# Changing a three-helix minibinder against a DUF6252 family protein

The binder covers a mostly β-stranded face of its target, a surface rich in methionine, with glycines and polar side chains in between. A short helix adds a serine and a glutamate, and nearby loops add an aspartate, a leucine and more glycine. The site therefore offers greasy patches to cover, polar groups to satisfy and negative charges to pair.

The target is a DUF6252 family protein from an unclassified Pedobacter. The structures and the effects on binding described here all come from computation; they are presumably reasonable estimates, but nobody has measured them.

Target sequence: MKQLKSAVLMLFVFALAISSCKKDKGDDASSDPSFSAKVAGTTKTSMNAPVAMHYASEKTLQIMGQFSGGSGISIMVQEPKVGTFNVGSDEVMVSYLANTSTSGNYMGVSGNVKITEWSSSRVKGTFEFTGEVLGGGPTMVISEGKFDAKVSSM

Starting binder, 88 residues: DEELKFFMKEVLAQADDIIFLFANYKNHKFDPDFDPDSFLARQKDRLEAIEEAIEKIEDDDDDMPEEELREFNRLKRLIRIARRVIDQ

Structure prediction before any mutation:
Amino acid sequence: MKQLKSAVLMLFVFALAISSCKKDKGDDASSDPSFSAKVAGTTKTSMNAPVAMHYASEKTLQIMGQFSGGSGISIMVQEPKVGTFNVGSDEVMVSYLANTSTSGNYMGVSGNVKITEWSSSRVKGTFEFTGEVLGGGPTMVISEGKFDAKVSSM
Amino acid sequence: DEELKFFMKEVLAQADDIIFLFANYKNHKFDPDFDPDSFLARQKDRLEAIEEAIEKIEDDDDDMPEEELREFNRLKRLIRIARRVIDQ
């Protein structure tokens, strides 16, 4: 049982770490994948490559970056396309996850997400938002958000 | 109804947190206290609780206004995604 669970988890982790073997010419000038933002005035950069997962049957794209200490940002876009999505509409959700528990979740109430490049393999864009703890408490300002992530499909 | 909207936002935030934690599973390799079996069990328990809450909302509120219904449908999509991620 434990060996089987470990093998499944290792296969899952391996599958998520998609190495794109491939490709033809190296005329792609894009840099390594990245995810960063200013969180309440402090610049944070993801500790590993960001995750961008396209759930095609749900017409949903999720972009996530994890910062040191377990905090991070999650962006969920419905019907993704190049363009601007207003935070607070039902087409995009953004959140700042302050730690690994749910007590520090700031849901975006205003702001925008801009997708500047979208393909089956890559997504790039910018974002900014003000997040609010559920129940009306402290707010969190997220500015200068940027993402450049390889896209995986499920 | 303001009370229903608050409840749905709380459930949505918890579902999003589950997906975020699971997507960052590979980053936990630097945490010496990380236990994969315990991590998976906790996320499955949380997801089951969320699925029950969704069921209760459907049972208790048949006359949802259109704006609330759109948000509820967004929540259900997120839960379907979370279940797919965890069951993978």

In the starting model, helices 1 and 3 of the binder make the contacts, while helix 2 faces away. Each trial changed the reference, meaning the best design so far, and a variant replaced it only if its predicted binding was better.

## Trial 1: A23Q, H28Y and R84E

Two changes fell on helix 1 and one on helix 3. Together they gave a large increase in predicted affinity, and the variant became the reference. Ala23 had only touched target Met64; Gln23 kept that contact and added a hydrogen bond to Tyr55. Tyr28 grazed Gln66 and Gly70, where His28 had reached nothing steadily. Glu84 kept the hydrogen bond to Ser57 but sat near Glu58, a like charge. The longer, polar Gln23 may have helped, though the binder also shifted and no change was tested alone.

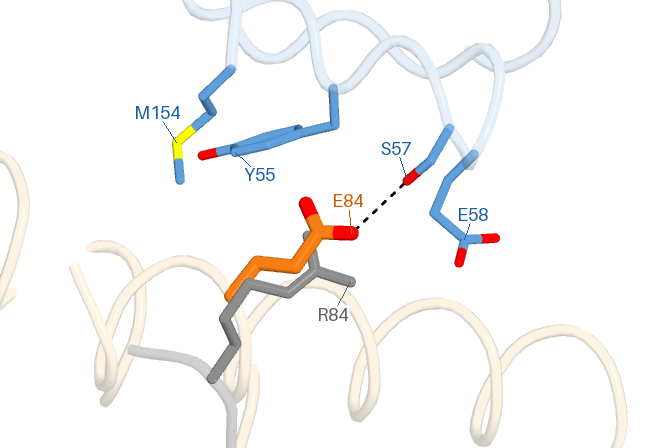
R84E near target residues Tyr55, Ser57, Glu58 and Met154, with the old side chain gray, the new one orange and the target's residues blue. Each close-up shows one of several predicted models, with close polar atoms joined by dashes; some don't hold up in repeat predictions, and the text doesn't count them.

## Trial 2: R46E, I81Q and E84M

This set, one change on helix 2 and two on helix 3, is computed to be highly unfavorable, so the reference stayed. Arg46 had only grazed Thr102. Ile81 had lain against Tyr55, Glu58 and Thr60, and Glu84 had bonded to Ser57. The variant's placement was too uncertain to read new contacts. One plausible factor is the swap of greasy Ile81 for polar glutamine.

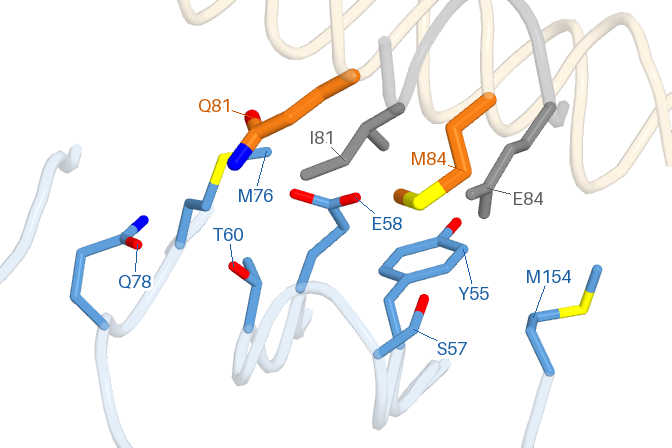
I81Q and E84M near target residues Tyr55, Ser57, Glu58, Thr60 and Met154.

## Trial 3: D16E, I19A and D31N

With two changes on helix 1 and one in the loop after it, predicted binding was far weaker, and the reference was kept. Asp16 had hydrogen-bonded to Ser74 and Ser95 while resting on Met93. Ile19 had lightly touched Tyr55 and Gln62, and Asp31 had no steady contact. No reliable pose emerged for the variant. Glutamate keeps the charge of aspartate but is longer, which may not suit the space at position 16.

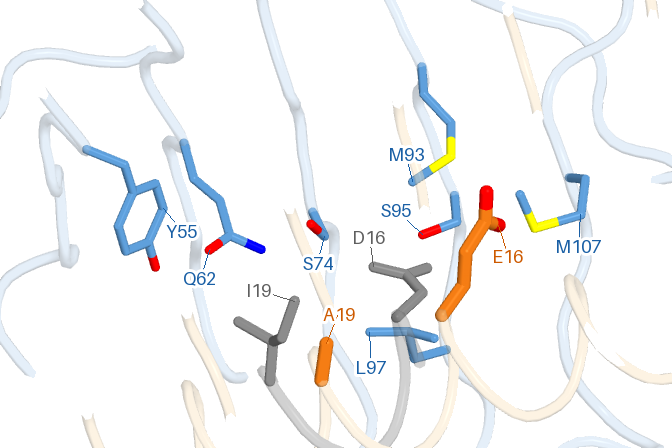
D16E and I19A, laid onto the earlier design's pose, near target residues Tyr55, Gln62, Ser74, Met93 and Ser95.

## Trial 4: Q14N, F20M and Q88T

Predicted affinity decreased sharply with these changes at two helix 1 positions and the C-terminal residue, so the reference did not move. Gln14 had bonded to Thr102, and Gln88 had touched Met154. Phe20 had covered Met64, Gly65, Gln66, Gly72 and Leu97. The variant's contacts could not be modelled with confidence. Methionine is greasy but lacks an aromatic ring, a possible reason for the drop.

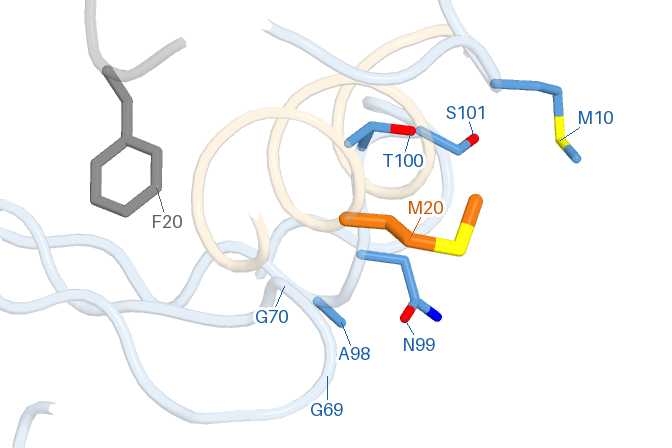
F20M, laid onto the earlier design's pose, with target residues Gly69, Gly70, Thr100 and Ser101 among those drawn.

## Trial 5: N24H, Y28F and I50T

Two helix 1 changes and one on helix 2 made predicted binding weaker, and the reference remained. His24 still touched Gln66, as Asn24 had, and Phe28 met Gln66 more firmly than Tyr28 did. Position 50 had no steady target contact before or after. The pose shifted, and unchanged Asp17 lost Thr102, but these contacts do not clearly explain the result.

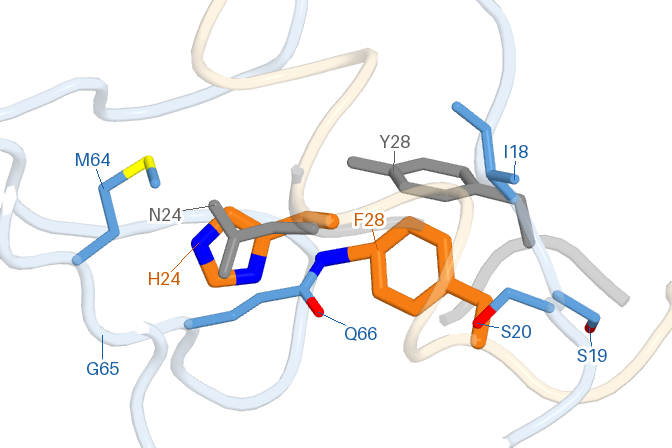
N24H and Y28F, with the old binder laid onto the new pose, near target residues Met64, Gly65 and Gln66.

## Trial 6: I50P and I81Y

One change on helix 2 and one on helix 3 proved highly unfavorable by computation; the reference carried on unchanged. Ile50 had no steady target contact, whereas Ile81 had lain against Tyr55, Glu58 and Thr60. Again, the new placement was not dependable. Proline fits poorly within a helix, so I50P may have disturbed the binder's own fold, but the larger Tyr81 could also have contributed.

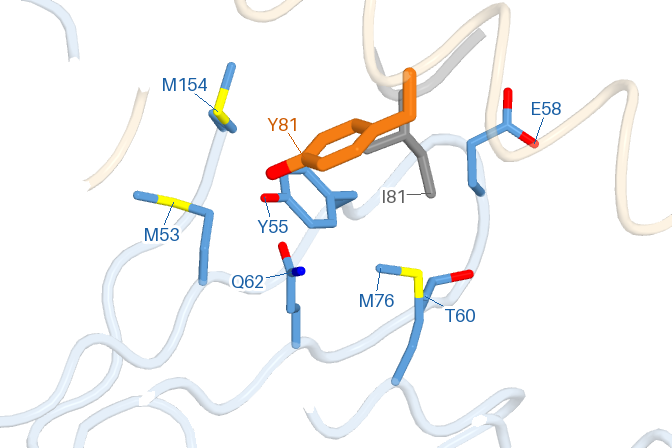
I81Y, laid onto the earlier design's pose, near target residues Tyr55, Glu58, Thr60 and Met154.

## Trial 7: Y28M, R42F and A49V

Predicted affinity decreased when this helix 1 change was joined by two on helix 2, and the reference was retained. Tyr28 had grazed Gln66 and Gly70, and Met28 held neither steadily. Positions 42 and 49 had no steady target contact in either design. The binder shifted, yet losing one light touch hardly explains the result.

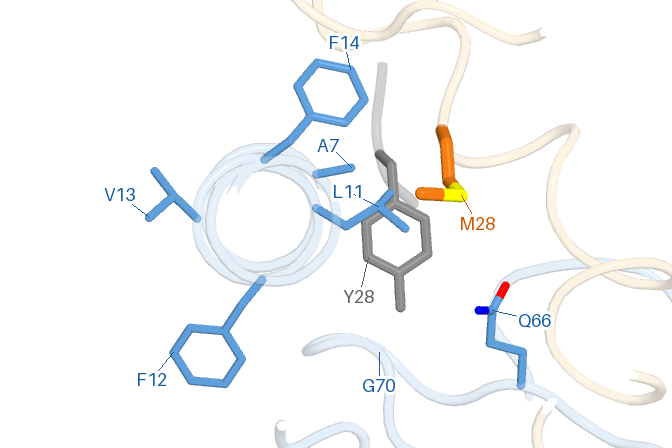
Y28M, with target residues Phe12, Val13, Gln66 and Gly70 among those drawn.

## Trial 8: L12A and L21N

Both changes lay on helix 1, and the pair is computed to be favorable; it became the new reference. Leu12 had rested on Met93 and Leu21 on Thr100, and neither replacement made a steady contact. Elsewhere, after a shift in pose, Asn27 touched Asn48 and Arg74 met Asp90. Those gains may have outweighed the losses, but the contacts do not settle it.

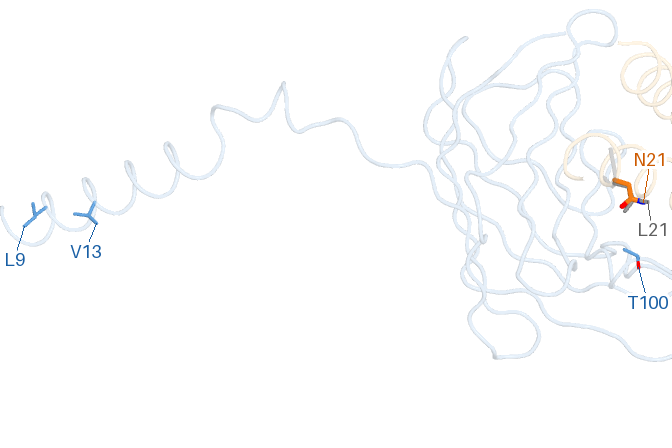
L21N near target residues Leu9, Val13 and Thr100.

## Trial 9: F6L, E10S and Q14K

These three helix 1 changes left predicted binding essentially level, so the reference stood. Phe6 had touched Leu134 and Gly135; Leu6 kept only the glycine. Ser10 grazed Leu134 where Glu10 had rested against it, and Lys14 gained Thr102. Asp16 also picked up a hydrogen bond to Gln62. Phenylalanine and leucine are both greasy, which may be why position 6 tolerated the swap.

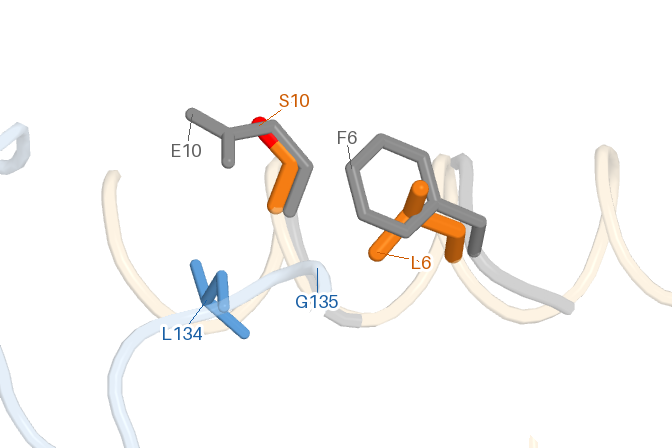
F6L and E10S near target residues Leu134 and Gly135.

## Trial 10: E10K, N24E and R74Q

Two helix 1 changes and one on helix 3 left predicted binding much weaker, and the reference held. Lys10 still touched Leu134, and Glu24 gained a hydrogen bond to Gln66. Gln74 still touched Asp90 but lost Arg74's salt bridge, while unchanged Asn27 lost its contacts with Asn48 and its packing against Gln66. Removing a positive charge beside Asp90 is a likely contributor.

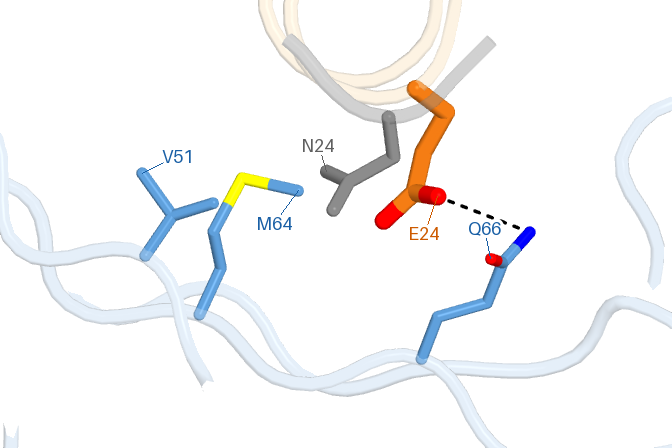
N24E near target residues Val51, Met64 and Gln66.

## Trial 11: F20Y, N27A and A49E

The set, two changes on helix 1 and one on helix 2, is computed to be unfavorable, leaving the reference as it was. Tyr20 kept Met64 and Leu97 but lost Gly65, Gln66 and Gly72. Asn27 had hydrogen-bonded to Asn48 and Gln66, and Ala27 only grazed them. Position 49 stayed clear of the target. Alanine's side chain cannot form hydrogen bonds, which may account for part of the loss.

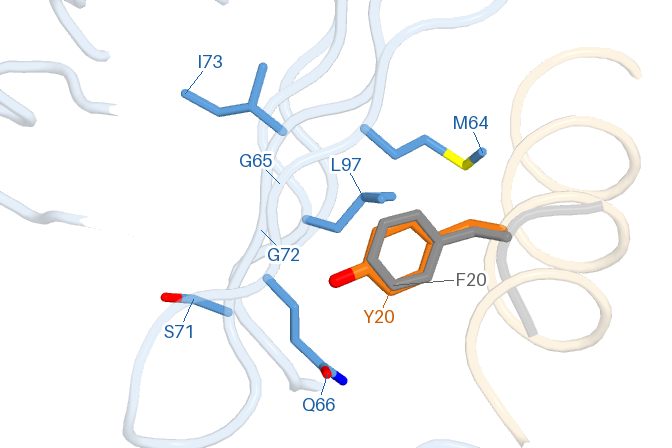
F20Y, with the old binder laid onto the new pose, near target residues Met64, Gln66, Gly72 and Leu97.

## Trial 12: R74S, R80N and Q88S

With two changes on helix 3 and one at the C-terminus, predicted affinity fell, and the reference was kept. Ser74 lost Asp90 altogether. Asn80 kept a hydrogen bond to Glu58 but not Arg80's salt bridge, and Ser88 only skimmed Met154. Two positive charges that had faced acidic target residues were gone, a plausible reason for the weaker prediction.

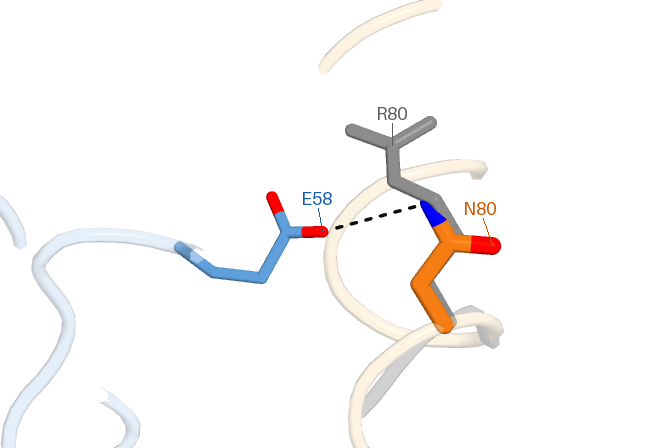
R80N near target residue Glu58.

## Trial 13: A13L, F20Y and I54A

Two helix 1 changes and one on helix 2 gave stronger predicted binding, and this variant became the reference. Ala13 had grazed Asn105, Met107 and Leu134; Leu13 packed firmly on all three and on Met93. Tyr20 kept Met64, Gly72 and Leu97. Position 54 touched nothing on the target. Arg74 let go of Asp90, but Arg70 now rested against it. Leucine's larger greasy surface probably suits its methionine and leucine neighbors.

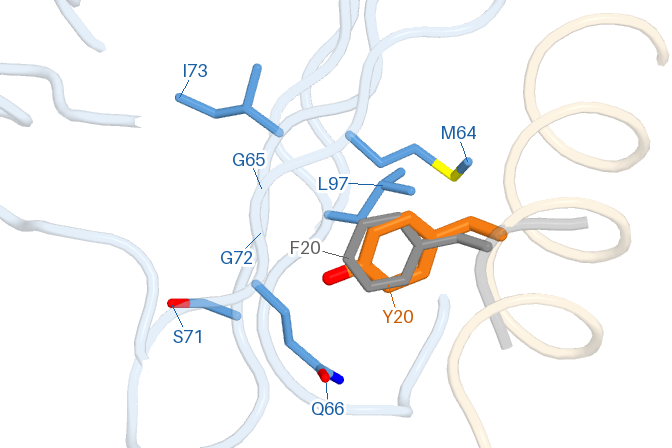
F20Y near target residues Met64, Gln66, Gly72 and Leu97.

## Trial 14: A12M, Y20F and Y28N

All on helix 1, these changes produced no real difference in predicted affinity, so the reference stayed put. Met12 grazed Met93, which Ala12 had met more firmly. Phe20 regained Gln66, while Asn28 lost it. Leu13 dropped Met93 and Asn27 lost both hydrogen bonds, but Arg74 recovered its salt bridge with Asp90. Gains and losses may simply have offset one another.

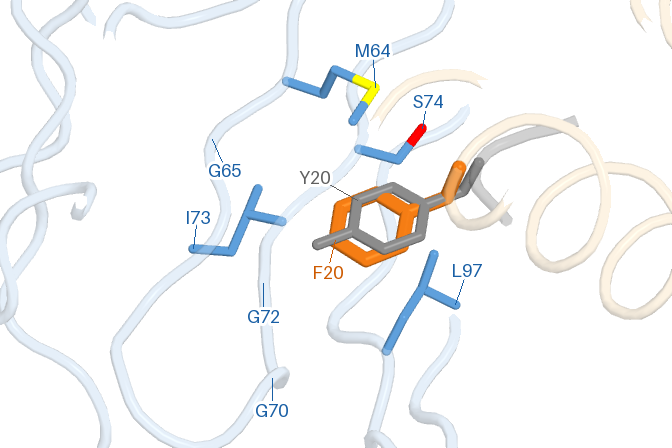
Y20F near target residues Met64, Gly72, Ser74 and Leu97.

## Trial 15: D16N, E84N and V85S

One helix 1 change and two on helix 3 brought a steep drop in predicted affinity, and the reference survived. Asn16 kept every contact of Asp16, including the hydrogen bonds to Ser74 and Ser95. Asn84 lost the bond to Ser57, and Ser85 only skimmed Tyr55 and Met154, which Val85 had covered. Serine is smaller and more polar than valine, a possible part of the cause.

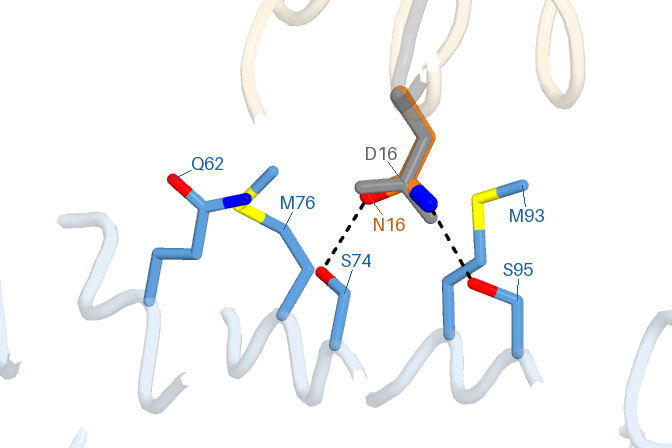
D16N near target residues Gln62, Ser74, Met93 and Ser95.

## Trial 16: L13K, F39I and V85T

Changes on helices 1, 2 and 3, one on each, are computed to be strongly unfavorable, and the reference was not replaced. Lys13 kept Asn105 and Met107 but lost Met93 and Leu134. Position 39 had no steady target contact, and Thr85 barely reached Tyr55 and Met154. Asn27 also lost its hydrogen bonds. A charged lysine is a poor match for this greasy pocket, which may explain much of the drop.

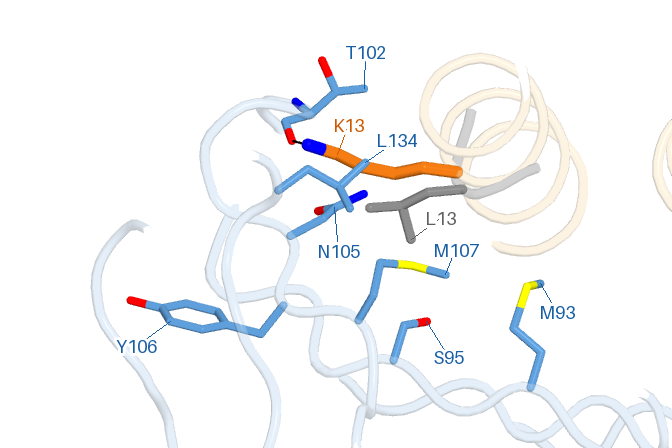
L13K near target residues Met93, Asn105, Met107 and Leu134.

## The resulting design

The best design is the variant from trial 13, which carries A23Q, H28Y, R84E, L12A, L21N, A13L, F20Y and I54A. Its predicted binding is far stronger than that of the start.

Final binder: DEELKFFMKEVALQADDIIYNFQNYKNYKFDPDFDPDSFLARQKDRLEAIEEAAEKIEDDDDDMPEEELREFNRLKRLIRIAREVIDQ

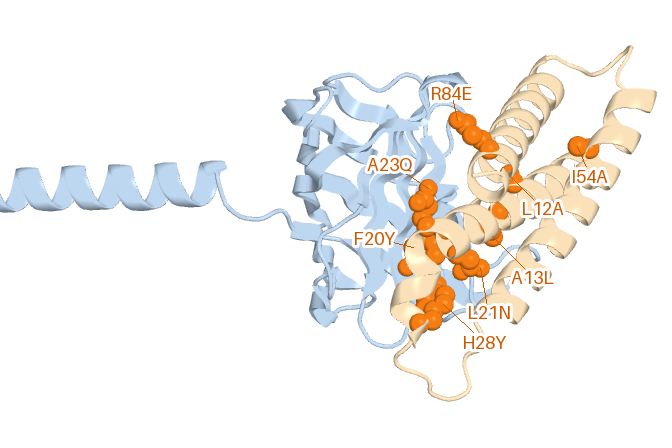
The whole final complex, with the target pale blue, the binder pale orange and the side chains that differ from the start as orange spheres.

## What this target wants from a binder

The predictions favor a greasy residue at position 13, where leucine meets Met93, Met107 and Leu134, and an aromatic one at 20, over Met64 and Leu97. Phenylalanine and tyrosine both served at 20. On helix 3, Ile81 and Val85 cover Tyr55; every set that replaced either fared much worse, though never in isolation.

Polar positions matter too. Keeping Asp16 near Ser74 and Ser95 looks prudent, since sets with glutamate or asparagine there did badly. Gln23 can bond to Tyr55, and Glu84 to Ser57. Arginine suits position 80, facing Glu58, and position 70 or 74, facing Asp90. Asn27 is worth keeping, with less certainty, because its hydrogen bonds disappeared once without a predicted cost.

Positions 6, 12 and 28 appear more forgiving, although some sets that changed Tyr28 were weaker. What to avoid is charge at 13, small polar residues at 85, loss of the arginines facing acidic residues, and proline within helix 2. Because the changes were tested in groups, these remain predicted preferences rather than proven rules.